User: The target is signal recognition particle 19 kDa protein from a Candidatus Bathyarchaeota archaeon.

Target sequence: MADRVLKRPGKALIWPVNIDLTKTAGQGRKIRRELCVATPKLQEISRAAESLGLEYEVHKDASRPNSWWDKTGYIIVDKRHNSKRKILEMLASEIKRLRSA

Starting binder sequence: SARAEAKAELRRRILERYERGEEPAYFIMRVFNEVMKEAKEEGNEELIRAYQEIFAILDASDEDPPANNLEEVLEVLQ

Modelled complex:
């Protein structure tokens, strides 16, 4: 109990801004705009995670500290064998697919 | 300083939750939201900015964001 590991491998915290083509890197975008989607909603991200078979948890009504007025929420995803960047690309790609279906 | 105050408060809350058995991946961002809410309610713009600066440092190290790497978080909060 006292020796619990401080480092937690395998999870990523995903904000909508991370894949939002309308945002700058300084605002929180983490992949290239061409890979992003416009104004992604939290529900679209969670649906994409579900569709891809990712294990995830939704955290509604939370804000990034640098945009505290905007309660976008976030998800926490099990990365498994992927980098965070790869997870972001997969989520954005799946949202594009779901929007066009 | 406001930054030293912010680091101390974040460290205190994070360690309290960790010692209680809560999982860092799920509580670190909630702690940030708590302290930001309190600073906003007090109108403490210096403390708000300090929390934002600390968050920006953690967010920049981006393969394992703050929620997933407590060791990195605690190192920043020294």
């Amino acid at each position: 109990m006292a020796d619990r590991v401080l480092k937690r491998p395998g999870k990523a915290l995903i904000w909508p801004v991370n894949i939002d083509l309308t945002k700058t890197a300084g605002q929180g975008r983490k992949i290239r705009r061409e890979l992003c989607v416009a104004t992604p909603k939290l529900q679209e991200i969670s649906r994409a995670a579900e569709s891809l078979g990712l294990e995830y948890e939704v955290h509604k009504d939370a804000s990034r500290p640098n945009s505290w007025w905007d309660k976008t929420g976030y998800i926490i995803v099990d990365k498994r064998h992927n980098s965070k960047r790869k997870i972001l690309e997969m989520l954005a790609s799946e949202i594009k697919r779901l929007r066009s279906a | 300083s406001a930054r030293a105050e912010a680091k101390a408060e974040l460290r205190r809350r994070i360690l309290e939750r960790y010692e209680r058995g809560e999982e860092p991946a799920y509580f670190i961002m909630r702690v940030f939201n708590e302290v930001m809410k309190e600073a906003k309610e007090e109108g403490n713009e210096e403390l708000i900015r300090a929390y934002q600066e600390i968050f920006a440092i953690l967010d920049a190290s981006d393969e394992d964001p703050p929620a997933n790497n407590l060791e990195e978080v605690l190192e920043v909060l020294q």

Expert: All structures and binding outcomes discussed here come from computation, and none is a measurement.

User: What happens when the binder carries E23L, M36Q and Q52V?

Expert: This mutant is expected to be a much weaker binder, with no reliable pose. In the parent sequence, loop residue E23 forms a salt bridge with target R8, M36 in helix 2 lies against target P65 and W68, and Q52 in helix 3 hydrogen-bonds to the P65 backbone. Leucine and valine cannot make those polar links, while glutamine puts an amide against nonpolar rings. Any of these could contribute.

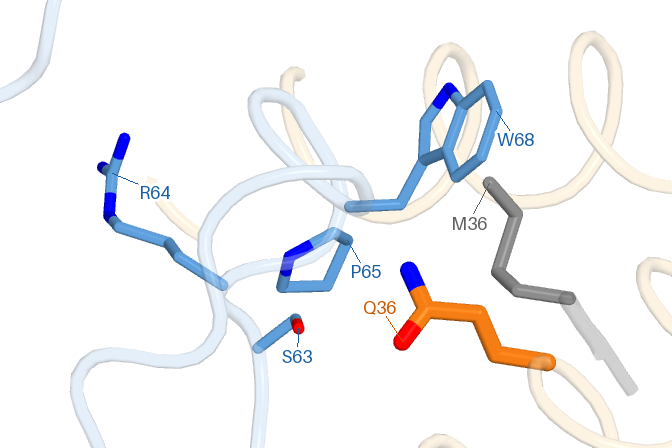
M36Q beside target S63, R64, P65 and W68, with the old side chain gray, the new one orange and target residues blue. The close-ups each come from a single predicted structure, whose polar contacts are dashed; only those that persist from model to model count as bonds in the text.

User: How about E23R with F55T?

Expert: The pair is predicted to weaken binding sharply, leaving the placement uncertain. Arginine would set a positive charge beside target R8. In helix 3, F55 rests on target R64 and P65, a surface that the small threonine probably cannot cover.

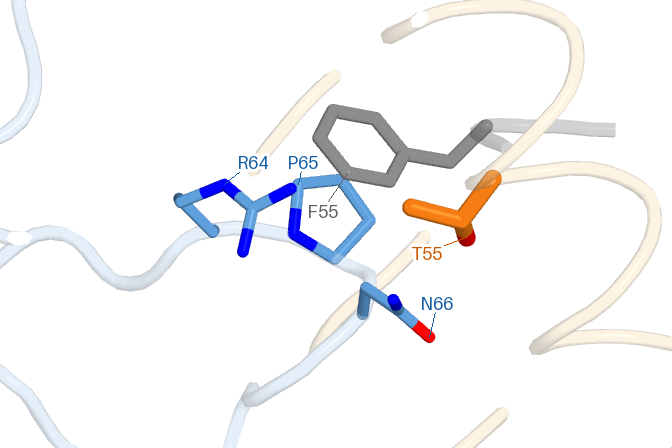
F55T with target R64, P65 and N66.

User: And M29F with F55W?

Expert: They underperform badly in silico, and no dependable complex emerges. M29 in helix 2 nestles among target L13, W15, P65 and Y74, where a flexible chain may fit better than a rigid ring. Tryptophan keeps position 55 aromatic but could crowd target R64 and P65.

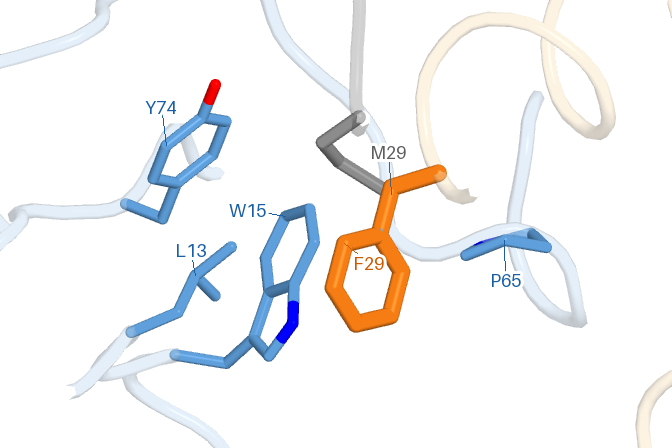
M29F among target L13, W15, P65 and Y74.

User: What do F55M and E71Q do?

Expert: They are predicted to weaken binding greatly, again without a trustworthy pose. Methionine is hydrophobic but lacks the flat face that F55 offers target R64 and P65. E71 in helix 4 touches target L6, and glutamine keeps its size while removing its charge.

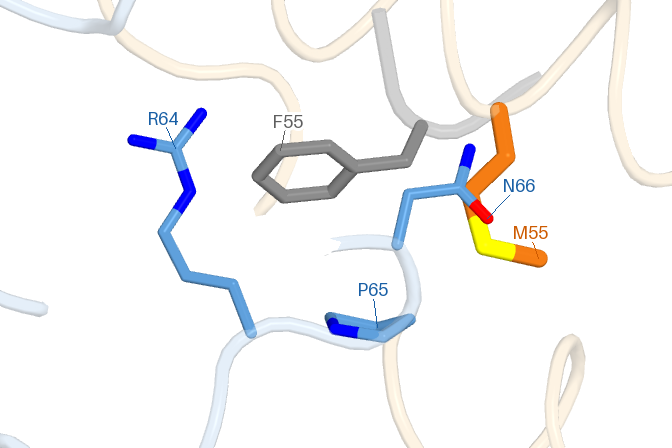
F55M next to target R64, P65 and N66.

User: What about E22W, K40W and D59E?

Expert: A far weaker binder is expected, and its position is unresolved. Loop residue E22 has no lasting target contact, but K40 in helix 2 lies against target W68. D59 in helix 3 forms salt bridges with target K30 and R64, plus a backbone hydrogen bond to K30. Extra bulk at 40 or a longer acid at 59 might disturb these contacts.

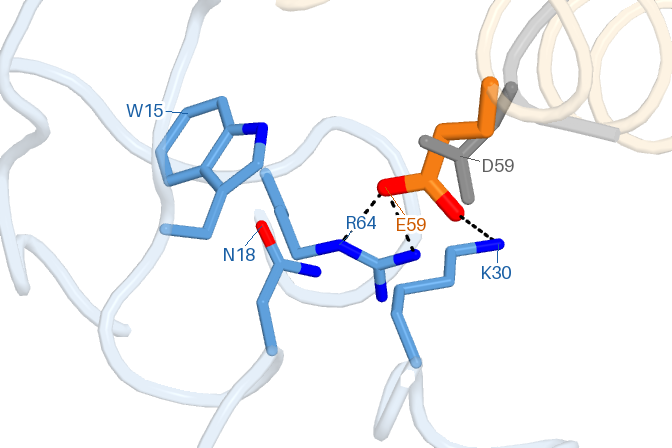
D59E with target W15, N18, K30 and R64.

User: How do G21I and A25E fare?

Expert: This mutant underperforms heavily in silico and has no credible pose. Both positions are in a loop, where G21 grazes target R4 and A25 grazes target R8, K11 and I76. Glutamate might seem suited to those basic neighbors, but it may lack room, or the loop may need glycine's flexibility.

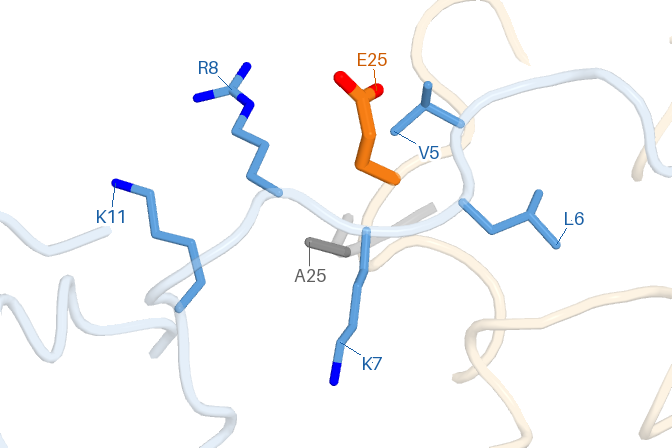
A25E near target V5, L6, K7, R8 and K11.

User: What follows from G21W, K40I and L74A?

Expert: Binding is predicted to weaken drastically, with no convincing arrangement of the chains. The loop loses its glycine, and branched isoleucine may not reach target W68 as lysine's long chain does. L74 in helix 4 has no steady target contact, though it could support the binder's fold.

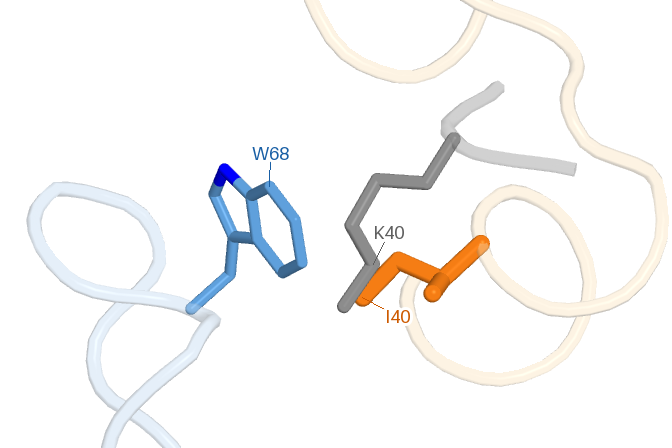
K40I beside target W68.

User: And A25R, N33M and N68D?

Expert: These are expected to give a much weaker binder, whose pose is unclear. R25 would sit near the positive target R8 and K11. Methionine cannot replace the hydrogen bond from N33, in helix 2, to the target S63 backbone. Loop residue N68 bonds to the backbones of target R8 and K11, and aspartate lacks its side-chain hydrogen donor.

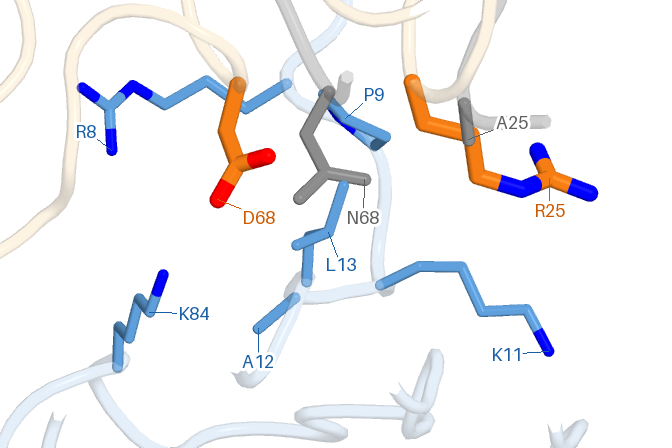
N68D and A25R with target R8, P9, K11, A12, L13 and K84.

User: What is the effect of R30P, S61M and N69D?

Expert: The mutant outperforms the parent sequence in silico and takes its place. Position 30 in helix 2 only brushes target Y74 before and after, loop position 61 stays clear of the target, and loop position 69 loses a faint touch with target K7. Binder Q52 gains packing on target P65, but the contacts do little to explain the improvement.

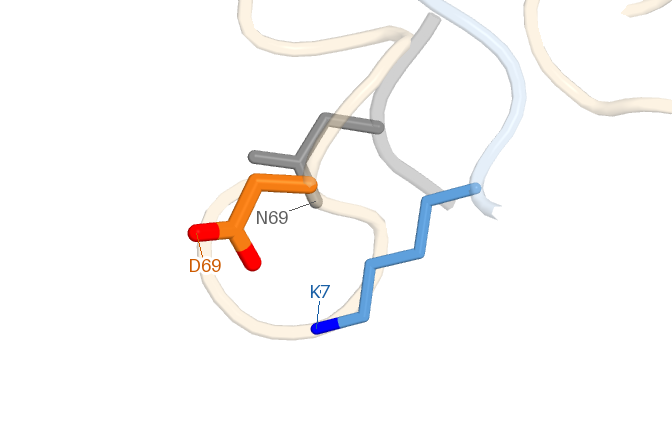
N69D near target K7.

User: How does E23Y with N33S compare?

Expert: It is predicted to weaken binding. E23 only skims target R8 in the current parent sequence, and tyrosine instead leans on target P9. S33 loses the hydrogen bond to the target S63 backbone, probably because it is too short. The new ring contact may not offset that loss and the missing negative charge.

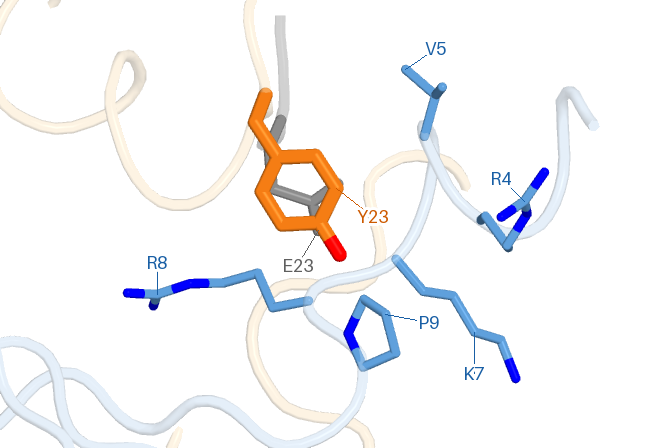
E23Y with target R4, V5, K7, R8 and P9.

User: What about I57K and P66F?

Expert: This mutant is expected to be a much stronger binder, and it becomes the parent sequence. Position 57 in helix 3 has no steady target contact either way. Loop residue P66 has none either, whereas F66 settles on target L13, a good hydrophobic match.

Nearby, binder E63 gains a hydrogen bond to the target K84 backbone, D64 a salt bridge with target K30, and A67 packing on target K11, although binder M29 and Q52 stop packing on target P65. A better seated loop is a plausible cause, but neither mutation appears alone.

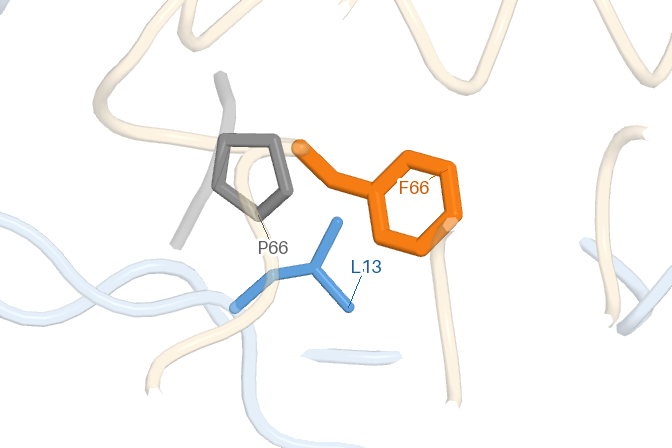
P66F beside target L13, with the old binder laid onto the new pose.

User: What comes of N33R, D64V and A67S?

Expert: They underperform by a wide margin in silico, and the binder shifts. R33 loses the bond to the target S63 backbone, V64 gives up salt bridges with target K30 and K84, and S67 scarcely reaches target K11, where alanine packs on both K11 and A12. Fresh contacts from binder Y26 to target K11 and binder M29 to target P65 apparently cannot compensate.

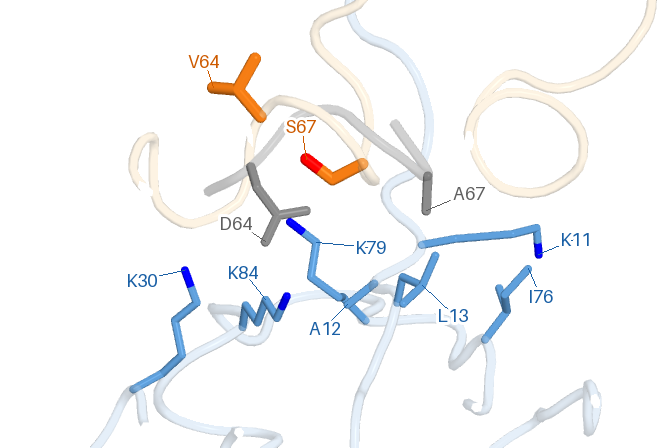
A67S and D64V with target K11, A12, L13, K30, I76, K79 and K84.

User: And D59E, D69R and E71K?

Expert: A large weakening of binding is predicted. E59 forms salt bridges with target K30 and R64 but loses the backbone bond to K30, and binder D64 loses its own bridge to K30. Positions 69 and 71 both leave target L6. Turning these acids into bases may be unfavorable so near target K7.

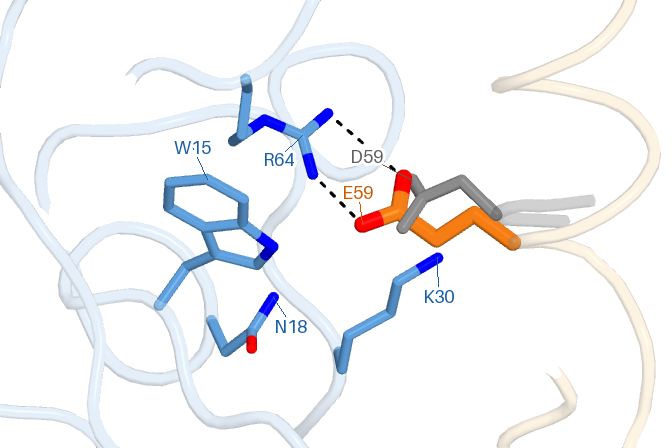
D59E among target W15, N18, K30 and R64.

User: What if D59E and E71K come with A67P instead?

Expert: That mutant is also expected to be a far weaker binder. Yet E59 keeps its links to target K30 and R64, P67 still packs on target K11 and A12, and K71 adds a backbone bond to target L6. Elsewhere, binder F55 leaves target N66 and binder E63 loses its bond to target K84, while binder Q52 regains packing on target P65. These small changes do not readily explain so large a drop.

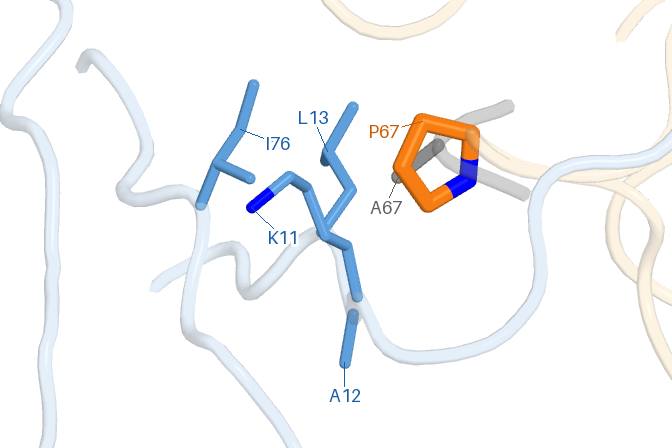
A67P with target K11, A12, L13 and I76.

User: How do Y18F and L74R turn out?

Expert: They are predicted to weaken binding substantially. Y18 in helix 1 packs on target V5, a contact that phenylalanine, lacking the hydroxyl, does not keep. R74 stays away from the target, but its charge might unsettle helix 4. Despite some new packing elsewhere, binder N33, F55 and D64 lose their links to target S63, N66 and K30, respectively.

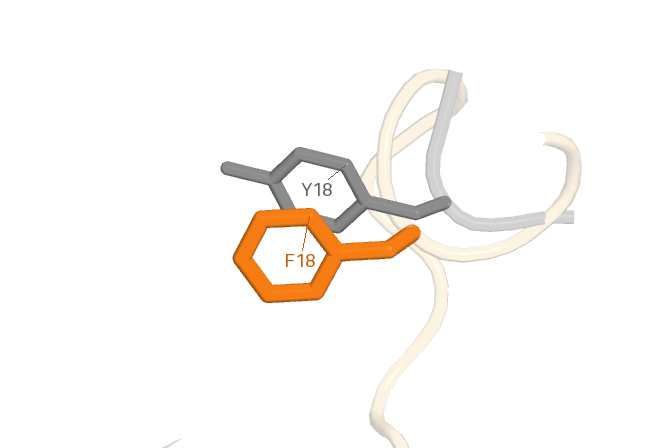
Y18F, with the old binder laid onto the new pose and no target residue close enough to draw.

User: What about F32W with L74H?

Expert: The pair underperforms severely in silico. In helix 2, W32 packs on target P65 just as phenylalanine does, and H74 makes no steady target contact. Binder D64 gains a bond to the target L13 backbone, but the same links from N33, F55 and D64 vanish. That shared pattern suggests L74 helps hold the binder in shape, though the larger ring could also matter.

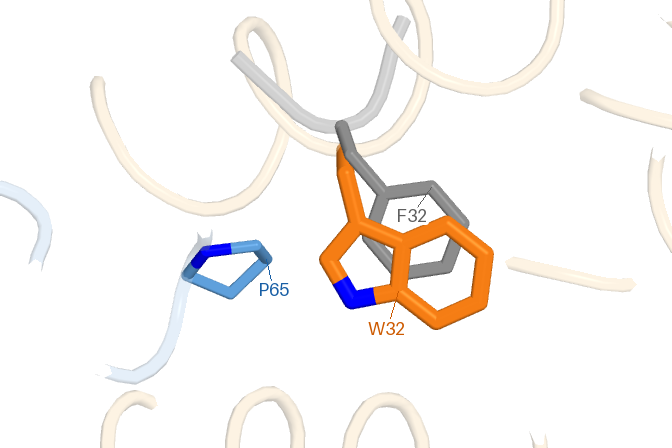
F32W against target P65.

User: And F55R with L70A?

Expert: A much weaker binder is expected, with no settled pose. F55 covers target R64, P65 and N66, so arginine would trade an aromatic face for a positive charge beside R64. L70 in helix 4 has no steady target contact in this parent sequence, but shrinking it could loosen the fold.

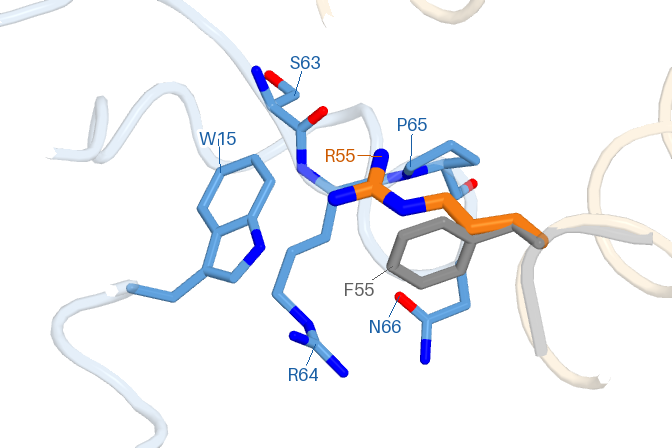
F55R with target W15, S63, R64, P65 and N66, the mutant laid onto the earlier design's pose.

User: What do I28V and E72K do?

Expert: They are predicted to strengthen binding, and both carry forward. Neither position 28 in helix 2 nor position 72 in helix 4 holds a target contact, before or after. However, binder A25 now packs on target R8, and binder E71 gains packing and a salt bridge with target K7. The effect seems indirect, perhaps through a small adjustment of the helices.

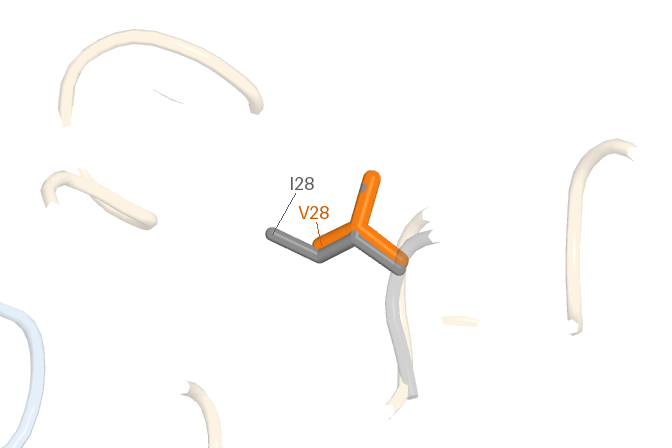
I28V, with no target residue close enough to draw.

User: Which design is best overall?

Expert: The one combining I28V, R30P, I57K, S61M, P66F, N69D and E72K. It is expected to be a much stronger binder than the starting design, and its modelled interface is confident.

Final binder sequence: SARAEAKAELRRRILERYERGEEPAYFVMPVFNEVMKEAKEEGNEELIRAYQEIFAKLDAMDEDPFANDLEKVLEVLQ

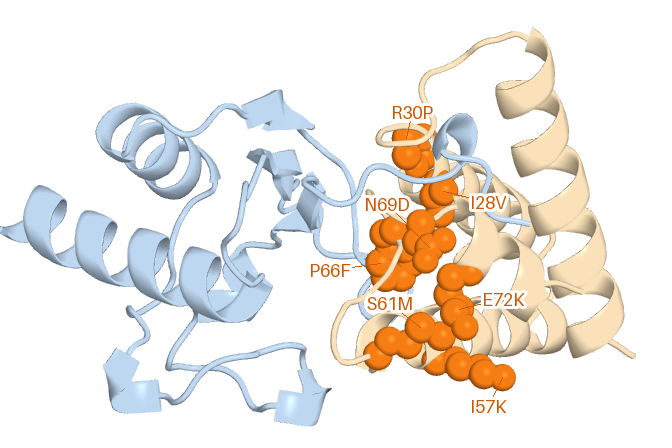
The whole final complex, with the target pale blue, the binder pale orange and side chains that differ from the start as orange spheres.

User: What does this target want from a binder?

Expert: The predictions favor hydrophobic cover for two neighboring patches. Binder M29 and F66 meet the one around target L13, while F32, M36 and F55 surround target P65, with the long chain of K40 on target W68. Tyrosines 18 and 26 add packing, on target V5 and L6 and on target E57, H59 and I76, respectively.

Around these, they favor acids facing the target's basic residues: binder E23 at R8, D59 at K30 and R64, E63 at K79, D64 at K30 and K84, and E71 at K7. Amides at binder N33, Q52 and N68 bond to the target backbone, and small alanines suit positions 25 and 67.

They argue against replacing F55, N33 or L74, lengthening D59, changing G21, or turning the interface acids into bases. Since mutations always come in groups, each of these preferences remains an inference.